# Shaping an antibody against a YhbY family protein

The target is a YhbY family RNA-binding protein from Methylomicrobium lacus. Its site centres on a helix with both hydrophobic and acidic side chains, flanked by a strand and loops.

Target sequence: MNSTDKKQLRAEAHSQKPVIMIGQAGLTPAVLAEIEIALDCHELLKVRIRAEREDRQRISQEIIASTGAELIQMIGQIAVLYRSNPEKRIKKEAPIKKSKPKPKPKPKPKPKKDFTNRW

Starting antibody Fv: VH: EVQLVESGGGVVQPGGSLRLSCAASGFTVSDYWMHWVRQAPGKGLEWVSVIGMSSSRIYYADSVKGRFSISRDDSKNSLYLQMNSLRTEDTALYYCAKMYVEFDYELGSLHIALDVWGQGTTVTVSS VL: QSVLTQPPSASGTPGQRVTISCSGSSSNIGGSGVNWYQQLPGTAPKLLIYSNNKRPSGVPDRFSGSKSGTSASLAISGLQSEDEADYYCAAILLLGQQVFGGGTKLTVL

Computed backbone of the complex, before any changes:
Amino acid sequence: MNSTDKKQLRAEAHSQKPVIMIGQAGLTPAVLAEIEIALDCHELLKVRIRAEREDRQRISQEIIASTGAELIQMIGQIAVLYRSNPEKRIKKEAPIKKSKPKPKPKPKPKPKKDFTNRW
Amino acid sequence: EVQLVESGGGVVQPGGSLRLSCAASGFTVSDYWMHWVRQAPGKGLEWVSVIGMSSSRIYYADSVKGRFSISRDDSKNSLYLQMNSLRTEDTALYYCAKMYVEFDYELGSLHIALDVWGQGTTVTVSS
Amino acid sequence: QSVLTQPPSASGTPGQRVTISCSGSSSNIGGSGVNWYQQLPGTAPKLLIYSNNKRPSGVPDRFSGSKSGTSASLAISGLQSEDEADYYCAAILLLGQQVFGGGTKLTVL
Repeated sequence: MNSTDKKQLRAEAHSQKPVIMIGQAGLTPAVLAEIEIALDCHELLKVRIRAEREDRQRISQEIIASTGAELIQMIGQIAVLYRSNPEKRIKKEAPIKKSKPKPKPKPKPKPKKDFTNRW
Repeated sequence: EVQLVESGGGVVQPGGSLRLSCAASGFTVSDYWMHWVRQAPGKGLEWVSVIGMSSSRIYYADSVKGRFSISRDDSKNSLYLQMNSLRTEDTALYYCAKMYVEFDYELGSLHIALDVWGQGTTVTVSS
Repeated sequence: QSVLTQPPSASGTPGQRVTISCSGSSSNIGGSGVNWYQQLPGTAPKLLIYSNNKRPSGVPDRFSGSKSGTSASLAISGLQSEDEADYYCAAILLLGQQVFGGGTKLTVL
């Protein structure tokens, strides 16, 4: 990824909240599975790594190696990750629903298609 | 109305093959991680396979790796399980299931569960 | 594969409170949300509890869940005859796969 594309992704990520927090247990199998699912749902993801700098670097390298995501930026404890999902891009023009589902466990995660008005 | 309907089960001899189908309505299968889960007669639930939103995200239980193949056909809104080299221990009721995902920004985690299940299709492997 | 351990059976009388335990390890329950599935006789499993203690819409509030350390518990208060079913706990492992407990057959006396 070139530096212009990284600048654009950093700008988009600035207003996003961290999605996943890695705490004292570290990068467990379950946390890694959550990161995989999140990257599959969203191409751009913020992960908070509550660790010292050396451990943050090691954990971020493990995430990159396991998921194939690219590290766009590190700001303190926050890693900004990007992984392209071409199949989802082809389907971006599918209807964007704002329906309020009734008696279901949870609505599906919102795609990143609507970046305007986020913050 | 959200619904999953499995089909394609039957009786086969060891070493045989079957292809299971799972037709979805009320939602788009490629928007979700989709699972196969099986249940041997009188036994508990056993996870078999999953396919993610990206078709490159495919995973299998160790007991079926190399023999089973999960796939989906977006034009038919359907999920499939190709089962080859079947063994008697593969005898089970096979369910497809949709994975629910919710992002909890307060906790910094995901809520993940199998929220919609089909009725199942029976596979019997016997000589 | 019962890496999650449940008692094979439980019982109670109508109106009582029953709990079903689910024991795991730091590699599953300790680092994962726990789901509970109800399977009524002759039917498909149904999501009963997710993420330890959350109820899907339509599940009565007499069903509740909890997690402590590497163990989880499903509680059913005000037991009813229609609660007679098999109950499975589940946790998420690597690559999004789910691991299920061996199941608990609940009998309502």

Numbering is sequential along each chain. Every structure and change in binding described here is a computed prediction, with no measurement behind it.

## The heavy-chain loops and the light-chain rim

What happens with two heavy-chain swaps, R to E at position 57 in CDR-H2 and F to W at position 103 in CDR-H3? Predicted binding is much weaker than at the start, and both are dropped. R57 forms a salt bridge with target E36, whereas E57 pairs with target R83 but faces the acidic E36 and D40. Tryptophan keeps most of phenylalanine's packing but loses target C41. Repulsion, bulk or both may be responsible.

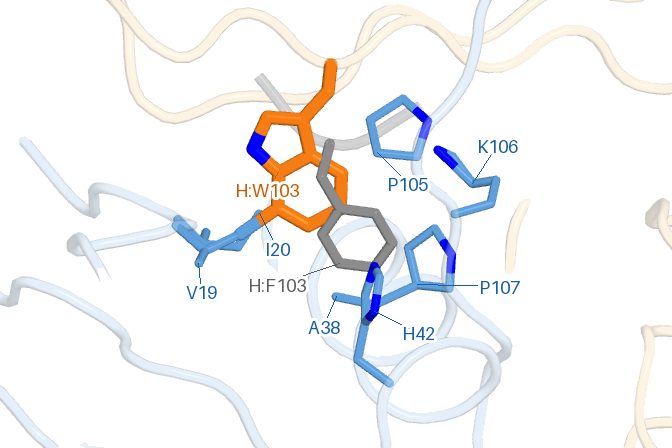
Heavy-chain F to W at position 103, with the old side chain gray, the new one orange, and target residues including V19, A38 and H42 blue. Here and below, any dashes link polar atoms that lie close in one sampled model; the text follows the consensus of the predictions, so the two can differ.

How about heavy-chain E to D at position 106 in CDR-H3, with light-chain K to Y at position 54 in CDR-L2? The pair is predicted to be helpful, giving the best design so far. Neither position holds a steady target contact before or after. The pose shifts, but the contacts do not explain the gain.

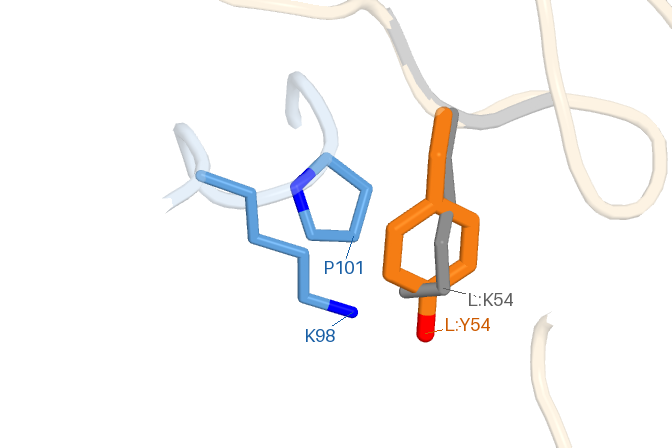
Light-chain K to Y at position 54, with target K98 and P101.

What follows from heavy-chain Y to W at position 105 in CDR-H3, plus light-chain L to I at position 93 in CDR-L3? Predicted binding is far weaker, so neither stays. Tyrosine lies against target K17, P18 and V19, while tryptophan keeps only K17, and other CDR-H3 contacts with the helix disappear. Light-chain position 93 grazes target P29 and A33 either way, which makes the larger ring the likelier cause.

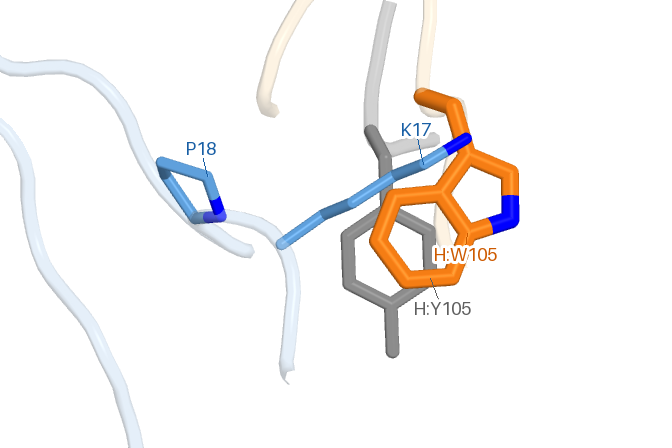
Heavy-chain Y to W at position 105, with target K17 and P18.

And if the heavy chain takes Y to F at position 105 and G to W at position 108? This round is predicted to be harmful and is set aside. Phenylalanine, lacking the hydroxyl, loses target P18. Tryptophan retains glycine's backbone hydrogen bond to target M21 and adds packing against M21 and R48. Added contact need not improve a design, though either swap could carry the cost.

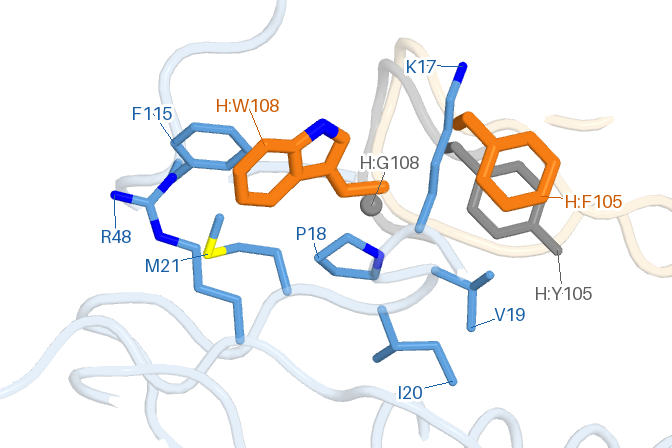
Heavy-chain G to W at position 108 and Y to F at position 105, with target K17, V19, M21 and R48.

What does light-chain P to A at position 56 do? It is predicted to be harmless, with no gain to carry forward. Neither residue at this CDR-L2 position steadily touches the target, which may be why proline's rigid ring is dispensable.

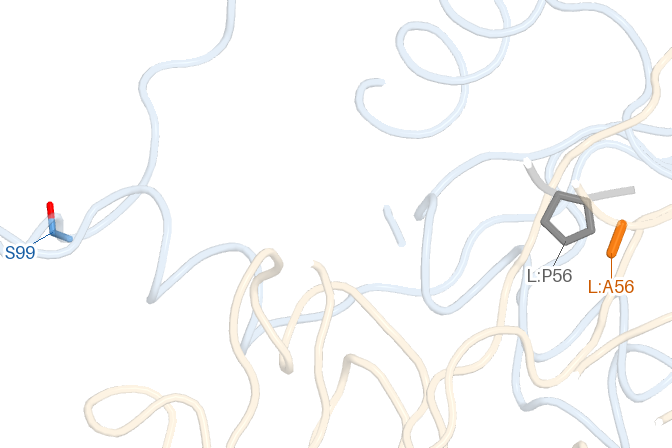
Light-chain P to A at position 56, with target S99.

Where do heavy-chain D to Y at position 104 and light-chain S to M at position 27 lead? To weaker predicted binding, and both are discarded. Methionine in CDR-L1 turns a glancing contact with target P29 into packing, while tyrosine loses aspartate's faint touch on target V19. CDR-H3 gains packing elsewhere, but heavy-chain L110 loses its backbone hydrogen bond to target E34, possibly a poor trade.

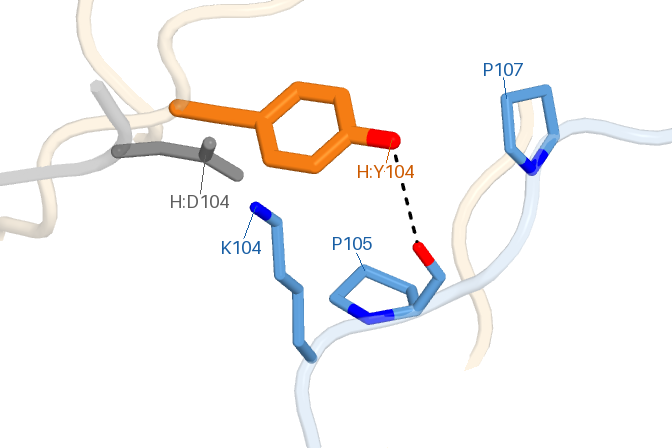
Heavy-chain D to Y at position 104, with target K104, P105 and P107.

## Around the central helix and its neighbouring strand

How does heavy-chain I to L at position 112 compare with the best design so far? Predicted binding is about the same, and isoleucine stays. Both isomers rest against target I37, suggesting that this CDR-H3 contact tolerates a change in branching.

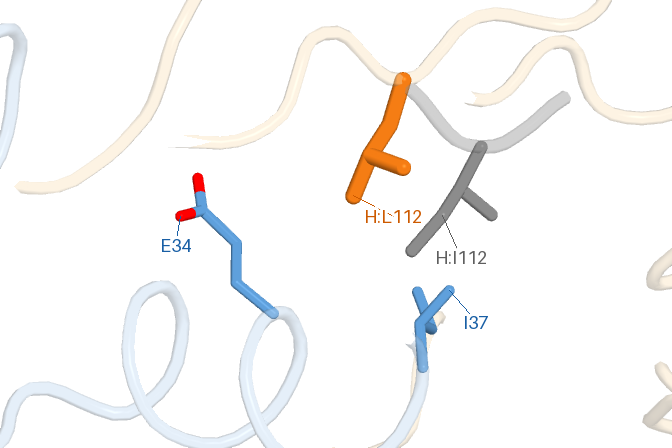
Heavy-chain I to L at position 112, with target E34 and I37.

What of light-chain Y to E at position 50, in the framework? The swap is predicted to be harmless but is not adopted. Neither side chain has a steady partner on the target. In the shifted pose, light-chain S27 gains packing with target P29 and a backbone hydrogen bond with A30, to no evident benefit.

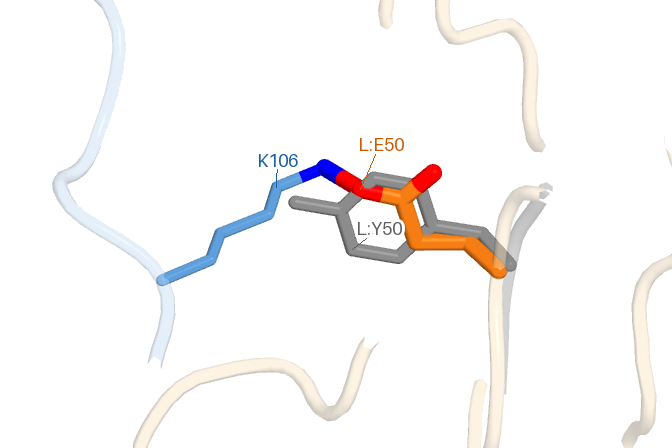
Light-chain Y to E at position 50, with target K106.

What comes of heavy-chain M to L at position 53 together with H to Q at position 111? Predicted binding is much weaker, and the pair is rejected. M53 in CDR-H2 nestles against target D40, C41 and K88 and hydrogen-bonds to D40 through its backbone, while heavy-chain H111 has no steady contact. The variant cannot be placed reliably, so its contacts are unknown. Branched leucine might fit less well than flexible methionine, or histidine might support the shape of CDR-H3.

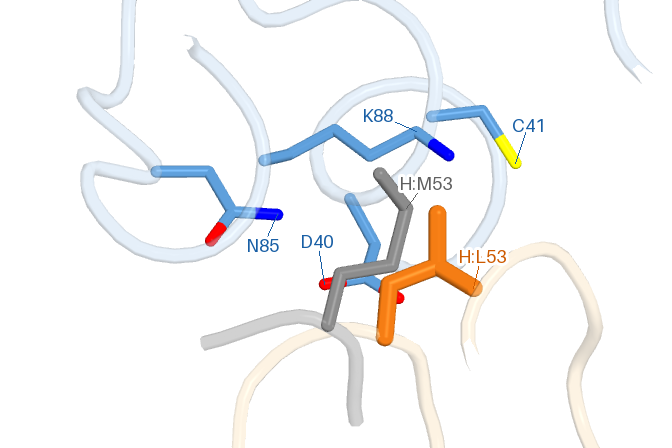
Heavy-chain M to L at position 53, with target D40, C41, N85 and K88.

What would you expect from heavy-chain G to E at position 108? Predicted binding is stronger, and the swap joins the best design so far. The backbone hydrogen bond to target M21 survives, while the new side chain lies against target I20, M21 and R48 and forms a salt bridge with R48. Tryptophan also reaches that arginine, so charge pairing is a plausible difference, although tryptophan is never tested alone.

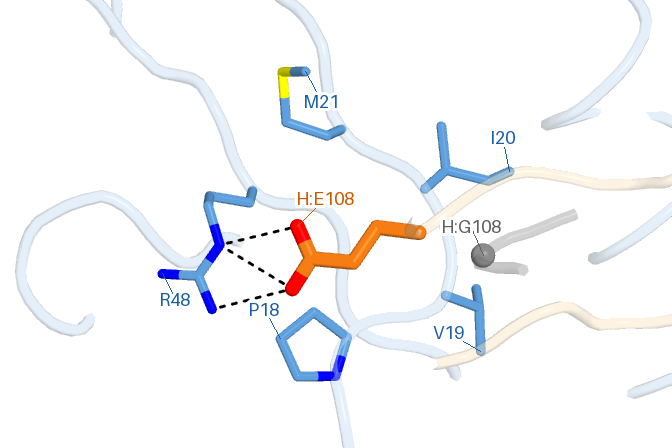
Heavy-chain G to E at position 108, with target I20, M21 and R48.

How do heavy-chain G to D at position 52 and light-chain Y to R at position 50 fare? They are predicted to be very harmful, and neither is kept. Glycine in CDR-H2 just brushes target D40, and aspartate puts a like charge beside it. Arginine loses tyrosine's slight contact with target K106. The antibody adopts a different pose, perhaps through crowding or repulsion at D40.

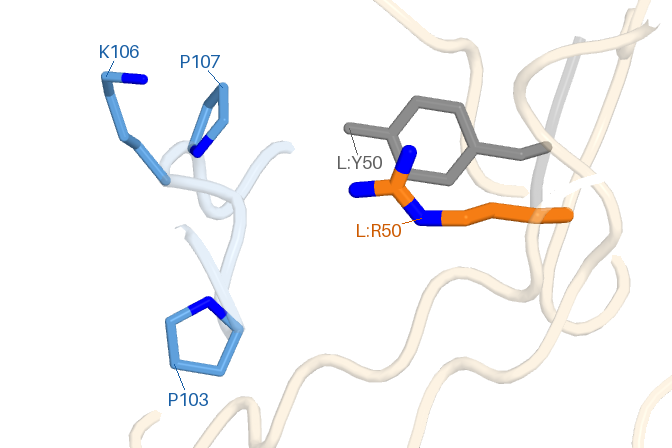
Light-chain Y to R at position 50, with target P103, K106 and P107.

What if the heavy chain takes W to R at position 33 in CDR-H1 and V to Q at position 101 in CDR-H3? Predicted binding becomes far weaker, so the original residues remain. Both cover target I37, and the tryptophan also packs against and hydrogen-bonds to target D40. No dependable pose emerges for the variant, but polar replacements probably suit that hydrophobic isoleucine poorly.

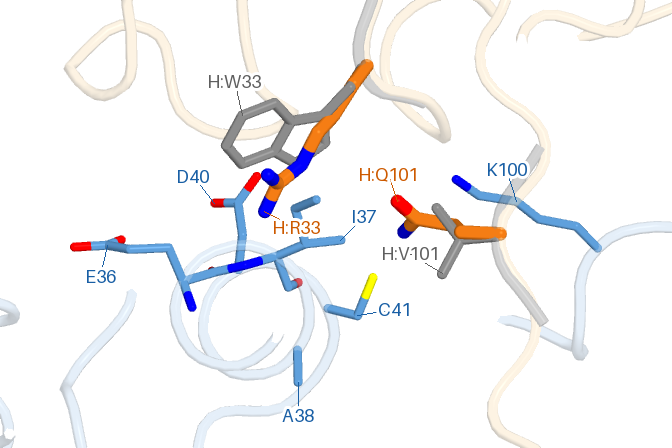
Heavy-chain W to R at position 33 and V to Q at position 101, with target I37, D40 and C41.

Which way does a round go with heavy-chain G to L at position 52 and Y to F at position 105? Toward much weaker predicted binding, and it is left behind. Leucine now presses on target D40, but phenylalanine loses tyrosine's hold on target K17 and V19. Despite new contacts elsewhere, heavy-chain F103 leaves target A38, C41 and H42. Both replacements of G52 accompany large losses, hinting at limited room, though neither is isolated.

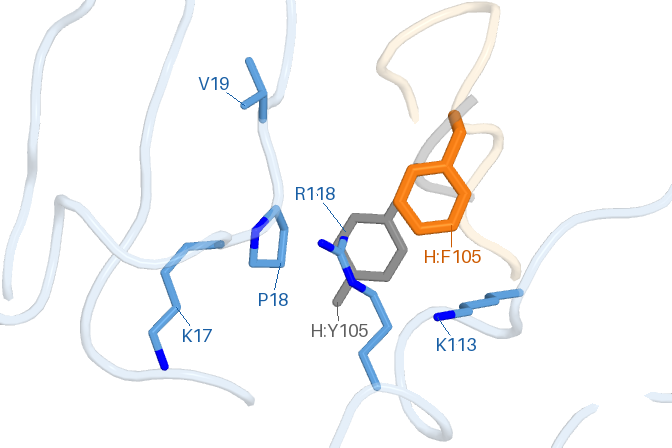
Heavy-chain Y to F at position 105, with target K17, P18 and V19.

## Along CDR-H3 and the adjoining light chain

Does heavy-chain V to I at position 101 change anything? Predicted binding is essentially unchanged, and valine stays. Isoleucine preserves the contact with target I37 and extends to C41, so the smaller hydrophobic side chain appears sufficient.

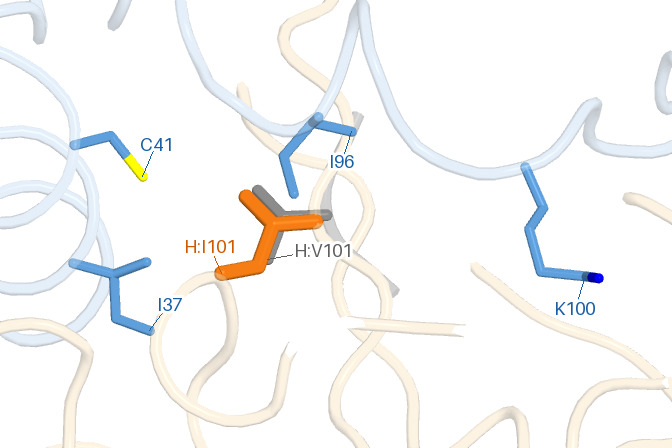
Heavy-chain V to I at position 101, with target I37 and C41.

What results from heavy-chain Y to S at position 105 with light-chain Y to F at position 50? Predicted binding is weaker, and the best design so far stands. Small serine gives up the ring's packing against target K17 and V19, while nearby CDR-H3 residues both gain and lose contacts. The light-chain swap merely trades a graze of target K106 for one of K98, so the missing ring is the more plausible cause.

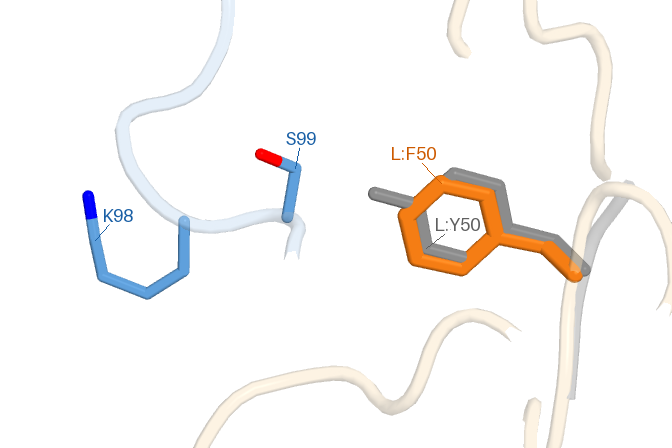
Light-chain Y to F at position 50, with target K98 and S99.

And heavy-chain F to P at position 103, with light-chain S to A at position 32 in CDR-L1? Predicted binding is stronger, and both are kept. Proline gives up phenylalanine's contacts with target V19, A38, C41 and H42 and instead meets W119 at the target's C terminus, as does heavy-chain L110. Heavy-chain E108 and L110 lose target I20. Alanine keeps serine's light touch on target A30, but not on R118 or W119. Proline often sits well against aromatic rings, which may help here, but neither swap can be credited alone.

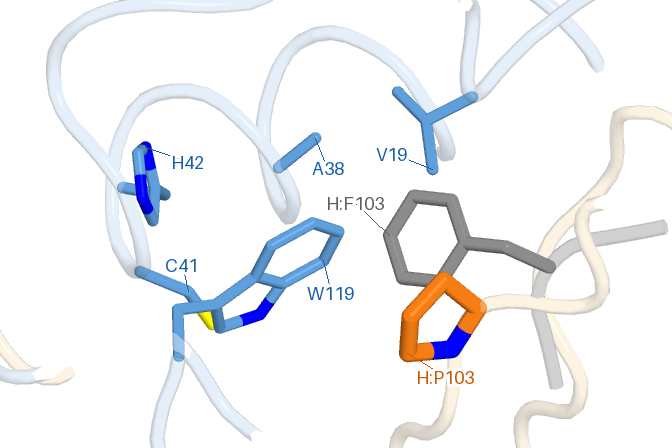
Heavy-chain F to P at position 103, with target V19, A38, C41, H42 and W119.

## The whole interface

That round yields the best design overall, with far stronger predicted binding than the start. It carries heavy-chain F to P at position 103, E to D at position 106 and G to E at position 108, plus light-chain S to A at position 32 and K to Y at position 54.

Final design: VH: EVQLVESGGGVVQPGGSLRLSCAASGFTVSDYWMHWVRQAPGKGLEWVSVIGMSSSRIYYADSVKGRFSISRDDSKNSLYLQMNSLRTEDTALYYCAKMYVEPDYDLESLHIALDVWGQGTTVTVSS VL: QSVLTQPPSASGTPGQRVTISCSGSSSNIGGAGVNWYQQLPGTAPKLLIYSNNYRPSGVPDRFSGSKSGTSASLAISGLQSEDEADYYCAAILLLGQQVFGGGTKLTVL

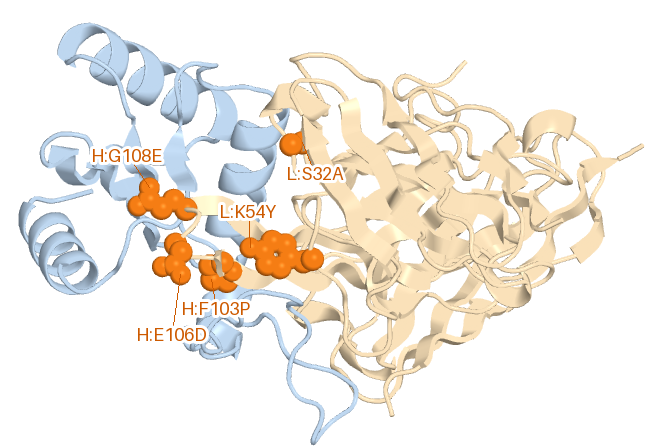
The final complex, with the target pale blue, the binder pale orange and side chains that differ from the start as orange spheres.

So what does this target want? The predictions favor hydrophobic cover for target I37 from heavy-chain W33, M99, V101 and I112, with similar aliphatic residues tolerated at the last two. They retain hydrogen bonds to target D40 from heavy-chain W33, M53 and S54, and salt bridges from heavy-chain R57 and R72 to target E36 and E87.

By the strand, they favor glutamate at heavy-chain position 108 facing target R48, the only gain traced to a single swap. Tyrosine looks worth keeping at heavy-chain position 105, since every round replacing it fares worse. Proline at heavy-chain position 103 and the other retained swaps are supported only as pairs.

With the same caution about paired swaps, the predictions argue against acidic residues beside target E36 and D40, polar replacements over target I37, and anything larger than glycine at heavy-chain position 52.